Side-chain substitutions in a minibinder against a FAS1-like dehydratase domain

An exposed β-strand poses a double chemical problem for a binder. Its backbone amides and carbonyls need hydrogen-bond partners once water is displaced, while the surrounding side chains mix oily surfaces with charges that are costly to bury. The site studied here, on a FAS1-like dehydratase domain-containing protein from Bacillaceae, combined such a strand with neighboring helices and loops. All structures and outcomes were computed, and no binding was measured.

Target sequence, possibly one domain of the protein: MIKAGFITDTVAINVTREHVRKYAEAIGEENPIFHSLEAARNAGYANLVLPATYPTLFWQKIEIPWLKNQSPLIQTEQVFEYLEALVANQTYMCQITVLNVRQKERKLFSKNELRINRDGRTVATSNTTLMLVLE

Starting minibinder, 94 residues: MDLDDYEWVYVFLFDGNRARIVSAPVSPDATDDEIADALAEVAESDEDRDEIREAYFSGNVVVFPDRSSRTLIAAFRAFSKRSDIKDGKLRAVQ

A model of the two together, with the target as the first chain:
């Protein structure tokens, strides 16, 4: 049973420039800060910037035991919030927490927070609400 | 649940440095009110429900004919066209 307060292990995530470029191409992001190191540095970033939806891919790197064999999982909400941009070749400490779970009739809504930290402080969050149909 | 017969609706909401994508599978026959209600099921307050419904009726929406791995990518492409990263922060683009 999914419950508020469930929490994953913390995972170290570091994204290469090549992965940033490929993702930016896939979603049609053309801003040079996603593609050119020179452009990113001229804009004041240490490296290529991760596109805003990139943290969605961090979920694949984090084991979430209570979601295994739960299918289908329907994403009903995604919320992205940035205190600072994420960049390539920077290690981020990432962890997912279940913020709340509610049931409406036969539907269960789990709101989950992916917290992205650098040097002990939160720099971004990517919150996802997953809906499951109960039988 | 047979999701192959459903359309997928995404609405986009921006508030400062915060971006929100709300989505739902809907019948191809669904009325605007039914779609807005499906999207608003995620809401935890009447105020949030009204905000989601207004985003839908104001046209901050894209609709796709089915659920596939390409549908999420297409929704993120639509999000990218409505947003930018400036000074390390996410913001809506007019």
């Amino acid at each position: 049973m999914i419950k508020a307060g469930f929490i994953t292990d913390t995972v170290a995530i570091n994204v290469t420039r090549e992965h940033v470029r490929k993702y930016a191409e896939a979603i049609g992001e053309e801003n040079p800060i996603f593609h050119s190191l020179e452009a990113a540095r001229n804009a004041g970033y240490a490296n290529l910037v991760l596109p805003a939806t990139y943290p969605t891919l961090f979920w694949q790197k984090i084991e979430i035991p209570w979601l295994k064999n739960q299918s289908p999982l329907i994403q009903t909400e995604q919320v992205f919030e940035y205190l600072e941009a994420l960049v390539a070749n920077q290690t981020y400490m990432c962890q997912i927490t279940v913020l709340n779970v509610r049931q409406k009739e036969r539907k269960l809504f789990s709101k989950n927070e992916l917290r992205i930290n650098r040097d002990g402080r939160t720099v971004a969050t990517s919150n996802t609400t997953l809906m499951l149909v109960l039988e | 649940m047979d999701l192959d017969d459903y359309e997928w609706v995404y609405v986009f909401l921006f508030d400062g440095n915060r971006a929100r994508i709300v989505s739902a599978p809907v019948s191809p026959d669904a009325t605007d009110d039914e779609i807005a209600d499906a999207l608003a099921e995620v809401a935890e307050s009447d105020e949030d429900r009204d905000e989601i419904r207004e985003a839908y009726f104001s046209g901050n929406v894209v609709v796709f004919p089915d659920r596939s791995s390409r549908t999420l990518i297409a929704a993120f492409r639509a999000f990218s066209k409505r947003s930018d990263i400036k000074d390390g922060k996410l913001r809506a683009v007019q």

In the starting model, the binder's second strand paired with target residues T76 to F80. Its first helix and the following loop met the target's sheet near R102, and its third helix lay against target I27 and T53. Each mutant was built from the current lead, initially the starting design, and compared with it. Substitutions always refer to the binder.

R77A/D87K replaced an arginine that hydrogen-bonded to the backbone of target A26 and rested on I27, and an aspartate that grazed target Y45. The mutant scored below the current lead. A77 still reached target I27 but lost the hydrogen bond, and K87 found no regular partner. Alanine has no side-chain donor to offer a backbone carbonyl, which may explain the drop.

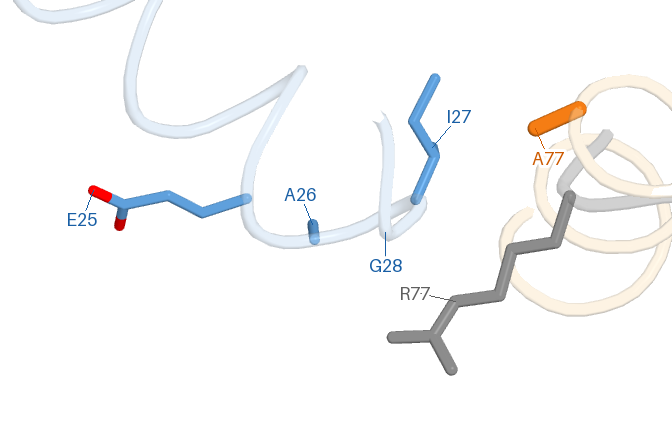
R77A beside target A26 and I27, with the old side chain gray, the new one orange and target residues blue. These views use one predicted model apiece and draw its polar contacts as dashes; a bond that most other predictions lack is treated as absent in the text.

M1I/R20Y/F76L/R77W altered binder M1, which touched target V133; R20, which formed a salt bridge with target E77; F76, which lay against target T53, T56 and Q78; and R77, bonded to target A26. It scored far below the lead. No reliable complex was predicted, so the damage could not be traced, although removing both arginines and an aromatic ring plausibly disturbed several anchors at once.

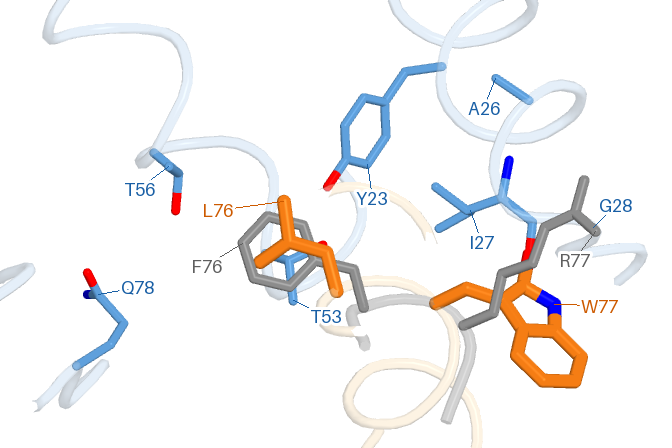
R77W and F76L with target A26, I27, T53, T56 and Q78.

In A19K/R20K/K89Q, the original alanine paired through its backbone with target F80, the arginine bridged to target E77, and the lysine skimmed target Y82 and L83. This combination scored below the lead. Pairing and salt bridge survived, K19 leaned on target F80, and Q89 hydrogen-bonded to the backbone of target L50 and L86. Binder F79 and S80, however, lost contact with target A52 and E29, respectively, so local gains may have been offset along the third helix.

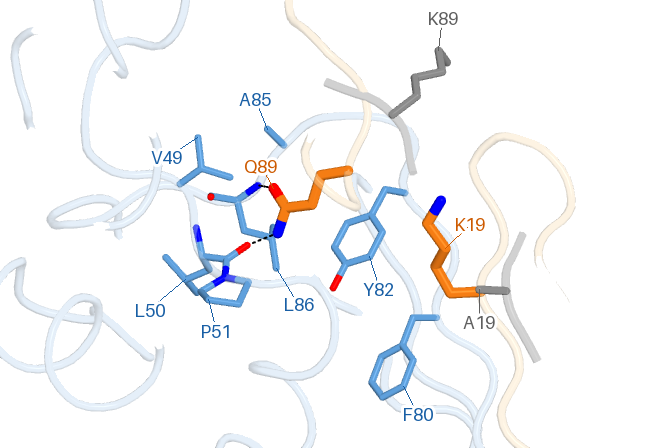
K89Q and A19K with target L50, F80, Y82 and L86.

A19Y/E41M/R77I changed the alanine paired with target F80, the arginine bonded to target A26, and a glutamate that formed a salt bridge with target K107, touched F109 and bonded through its backbone to R102. The result scored far below the lead. The binder shifted, and Y19 kept its pairing, but M41 moved its backbone bond to target K104 and I77 merely touched target I27. Losing both the salt bridge and the arginine's hydrogen bond was a likely cause.

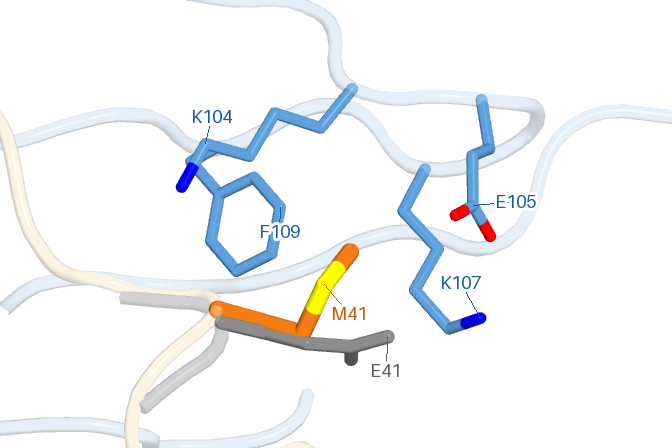
E41M with target K104, K107 and F109.

S69E/I85W replaced a serine with no regular partner and an isoleucine lying against target F34 and A52. Scoring above the starting design, it became the current lead. In a shifted pose, W85 met target A52 and Y82, while E69 only brushed target T56. Binder I73 reached target I27, and binder R77 gained a bond to that residue's backbone. The broad indole probably suited the hydrophobic patch, though its effect was not isolated.

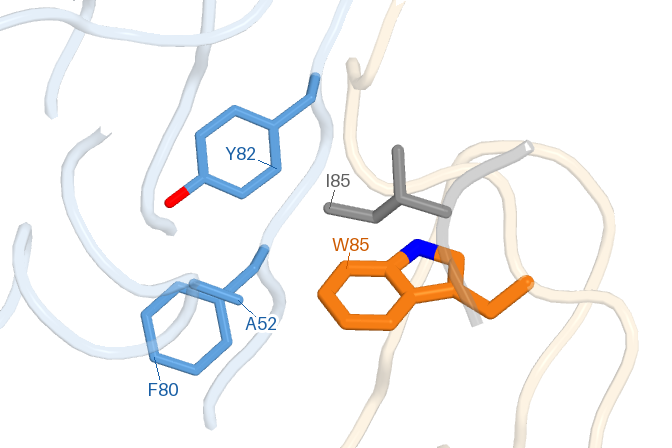
I85W with target A52, F80 and Y82, with the old binder laid onto the new pose.

I21M/V42A/R67E/E69K changed an isoleucine paired with target Q78, a valine nestled against target T76, E77 and T129, and two residues in marginal contact with target L73 and T56. This mutant scored far below the lead. M21 retained the pairing, but A42 left the valine's site for target F109, and E67 and K69 had no lasting partners. As the pose moved, binder E44 lost its salt bridge to target R102. Alanine may have been too small to seat this segment.

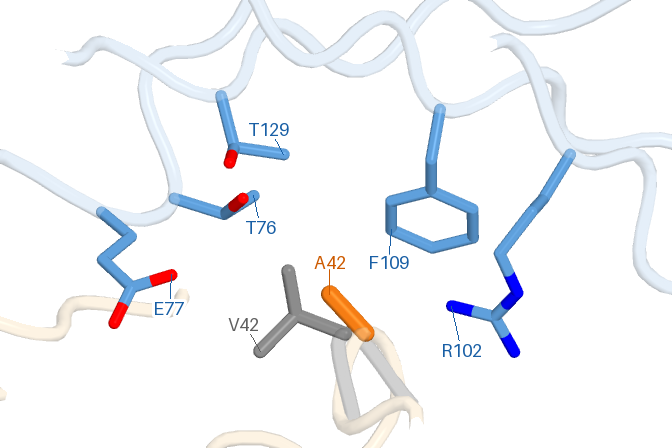
V42A with target T76, E77, R102, F109 and T129.

Of the residues replaced in Y6K/A19H/K81E/D84E, only the alanine engaged the target consistently, through backbone pairing with F80. The mutant scored above the lead and replaced it. H19 preserved that pairing, and the other new side chains remained uninvolved. The binder settled differently, restoring contacts of its M1 with target V133 and its F76 with target T56, while W85 now lay among target I33, F34, V49, Y82 and A85. The substituted residues' own contacts did not explain the gain.

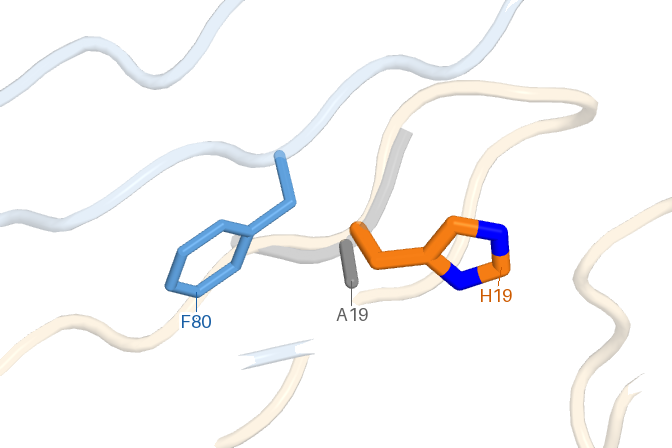
A19H beside target F80.

N17D/G88N altered two loop residues, an asparagine at the fringe of target F80, E81 and Y82 and a glycine just reaching target Y45 and A85. It scored about level with the lead and was not retained. D17 stayed peripheral, whereas N88 hydrogen-bonded to the backbone of target A85. Such a bond at the rim may do little more than replace one to water.

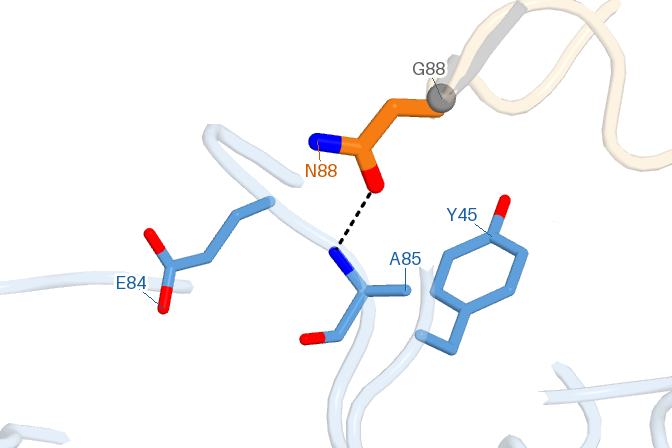
G88N with target Y45, E84 and A85.

R18Q/V22N/R77Y/W85F replaced an arginine against target V79 and E81, a valine grazing target T76 and E77, the arginine bonded to target A26 and I27, and the tryptophan in the hydrophobic patch. The mutant scored far below the lead. Q18 hydrogen-bonded to target E81, and N22 to target T76 and E77, but neither Y77 nor F85 held contact. New polar bonds along the strand apparently could not compensate for two detached anchors.

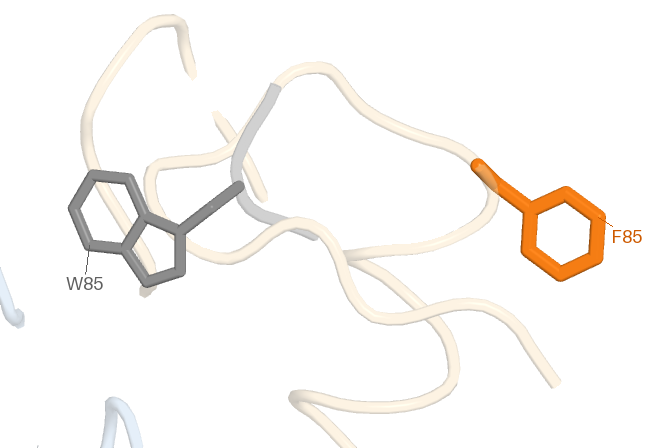
W85F, with the old binder laid onto the new pose and no target residue close enough to be drawn.

H19L/E41L/F79H changed the histidine paired with target F80, the glutamate bridging to target K107, and a phenylalanine resting on target T53. It too scored far below the lead. L19 kept the pairing and H79 still met target T53. L41 touched target K107 and F109, but its backbone bond moved from target R102 to K104. Leucine cannot balance a lysine's charge, and histidine is more polar than phenylalanine, so either could have contributed.

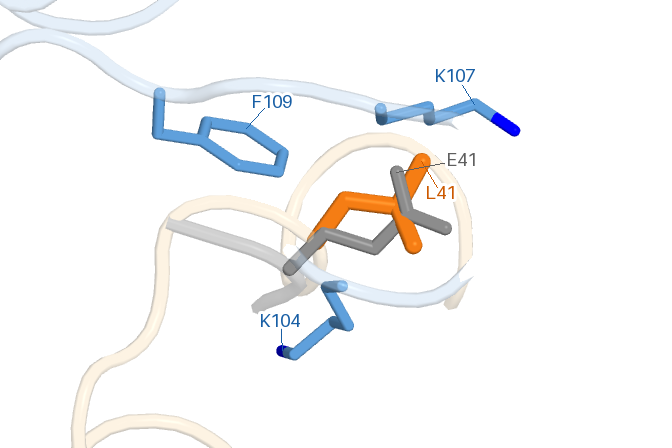
E41L with target K104, K107 and F109.

With R18K/E41V/R67E/F79W, the outgoing residues were an arginine on target V79 and E81, the glutamate bridging to target K107, an arginine skimming target Q75, and the phenylalanine on target T53. The design scored far below the lead. K18 retained only target V79, E67 was disengaged, and W79 extended to target A52. V41 kept target F109 but lost both the salt bridge and the backbone bond, again suggesting that hydrophobic contact could not replace the glutamate.

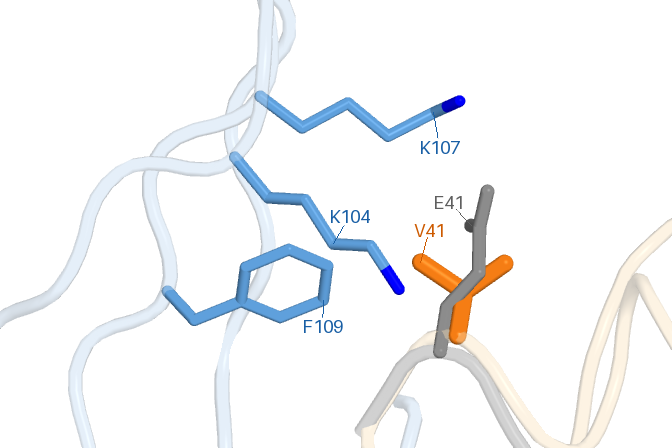
E41V with target K104, K107 and F109.

W8L/P25W exchanged a tryptophan lying against target I74 and a proline that only brushed it. The pair scored below the lead. L8 no longer held target I74, W25 hardly reached it, and binder L3 also lost contact there. A tryptophan at position 25 seemingly could not supply the cover given from position 8.

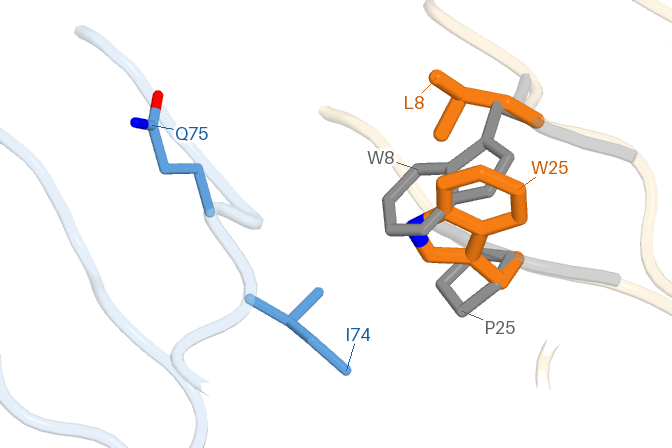
W8L and P25W with target I74 and Q75.

A43W/R67T/R77F/L90Y replaced an alanine whose backbone bonded to target R102, the arginine near target Q75, the arginine bonded to target A26 and I27, and a leucine against target A52 and Y82. This set scored far below the lead. W43 bonded to target E77 instead, T67 had no partner, and F77 touched target I27 and G28 without hydrogen bonding. Y90 lay on target F34, P51 and A52, and both it and binder W85 lost target Y82. Lost backbone recognition and crowding of the patch were both plausible causes.

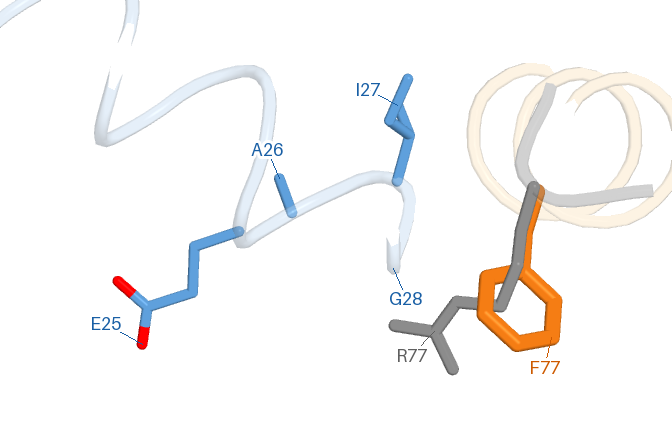
R77F with target A26, I27 and G28.

N17T/H19Y/R20K changed the asparagine at the fringe of target E81, the histidine paired with target F80, and the arginine that bridged to target E77 and touched V79. It scored above the lead and was carried forward. T17 settled against target E81, Y19 maintained the pairing, and K20 kept the salt bridge while lying along target E77 and V79. Binder F79 also gained target A52 and F80. A closer fit probably helped, but Y19 and K20 had each appeared in a lower-scoring mutant, so neither guaranteed a gain.

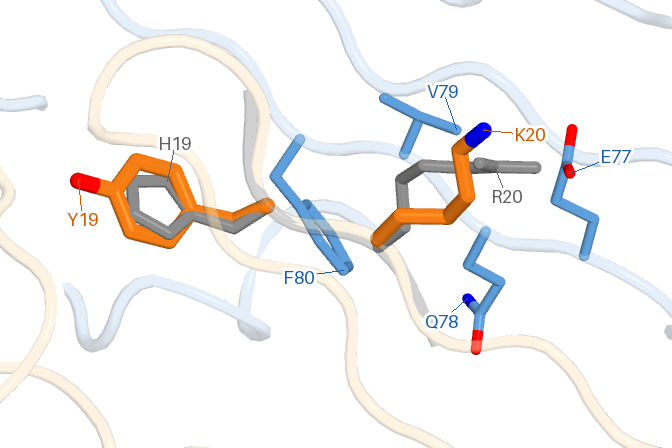
R20K and H19Y with target E77, Q78, V79 and F80.

Y19F/I21P/R77I altered the residues paired with target F80 and Q78, together with the arginine bonded to target A26 and I27. The mutant scored far below the lead, and its placement on the target was uncertain. Proline lacks an amide hydrogen and distorts strands, so it may have disrupted the pairing; the loss of the arginine was another candidate.

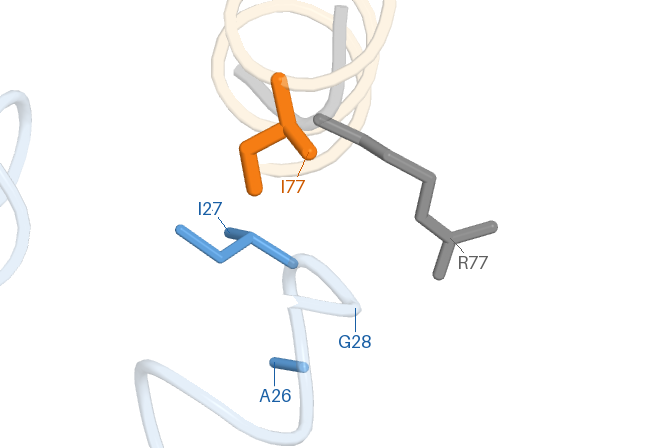
R77I with target A26, I27 and G28, with the mutant laid onto the earlier design's pose.

W8Y/R18F replaced the tryptophan on target I74 and the arginine on target V79. These substitutions scored far below the lead. F18 still touched target V79, but Y8 lost target I74, and binder E41 and V42 lost contacts with target F109 and E77, respectively. Like leucine, tyrosine may have lacked the indole's reach, although R18F could have shared responsibility.

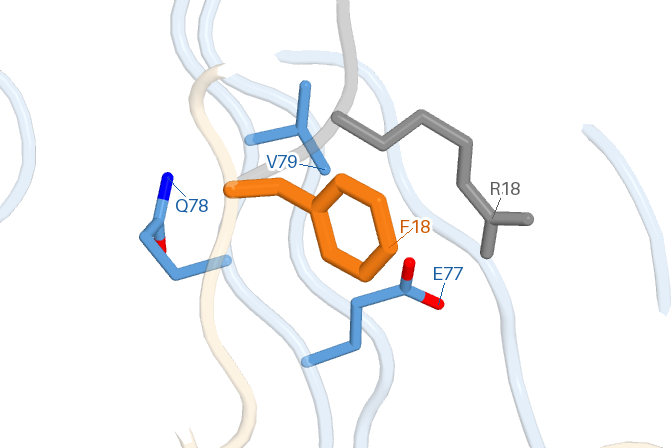
R18F with target E77, Q78 and V79, with the old binder laid onto the new pose.

T17N/Y19H/K20R/F79I reverted the residues facing target E81, F80 and E77, and replaced the phenylalanine spanning target A52, T53 and F80. It scored below the lead. The pairing and salt bridge persisted, but N17 became peripheral again and I79 reached only target T53. Because the reversions alone restored an earlier, lower-scoring lead, the drop could not be assigned to F79I.

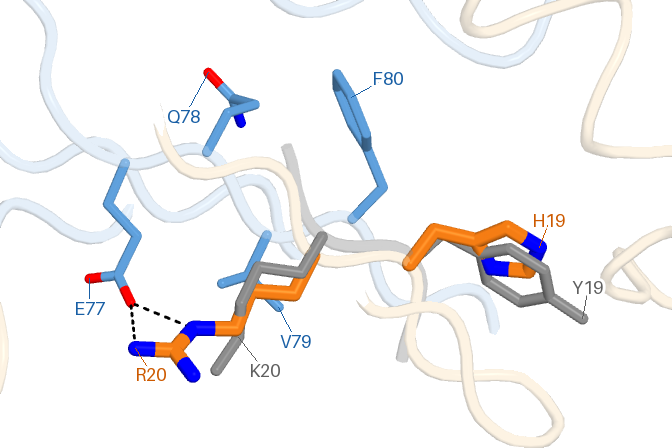
K20R and Y19H with target E77, Q78, V79 and F80.

The best design overall was the lead established by N17T/H19Y/R20K. It carried Y6K/N17T/A19Y/R20K/S69E/K81E/D84E/I85W relative to the start, scored far above that design, and had a confidently predicted interface.

Final sequence: MDLDDKEWVYVFLFDGTRYKIVSAPVSPDATDDEIADALAEVAESDEDRDEIREAYFSGNVVVFPDRSERTLIAAFRAFSERSEWKDGKLRAVQ

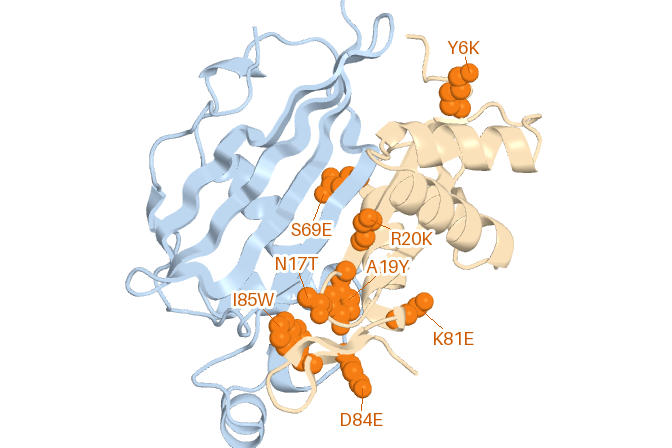
The final complex, with the target pale blue, the binder pale orange and side chains that differ from the start shown as orange spheres.

Taken together, the predictions favored an unbroken binder strand, with positions 19, 21 and 23 paired to target F80, Q78 and T76, and a positive side chain at 20 facing target E77. Position 19 kept its pairing with varied side chains. Beside the strand, they favored acidic binder residues at 41 and 44, facing target K107, R102 and K111, with valine at 42 between them. Binder R77 supplied hydrogen bonds to the backbone of target A26 and I27. Hydrophobic coverage came from binder W8 on target I74, binder F76 and F79 around target T53, and binder W85 and L90 around target Y82.

The predictions argued against hydrophobic replacements for binder E41 or R77, smaller side chains at 8, 42, 76 or 85, proline in the paired strand, and trading established contacts for peripheral hydrogen bonds. Every mutant combined several substitutions, so these preferences remained inferences, best supported at positions 41 and 77, where different replacements repeatedly accompanied poorer predictions.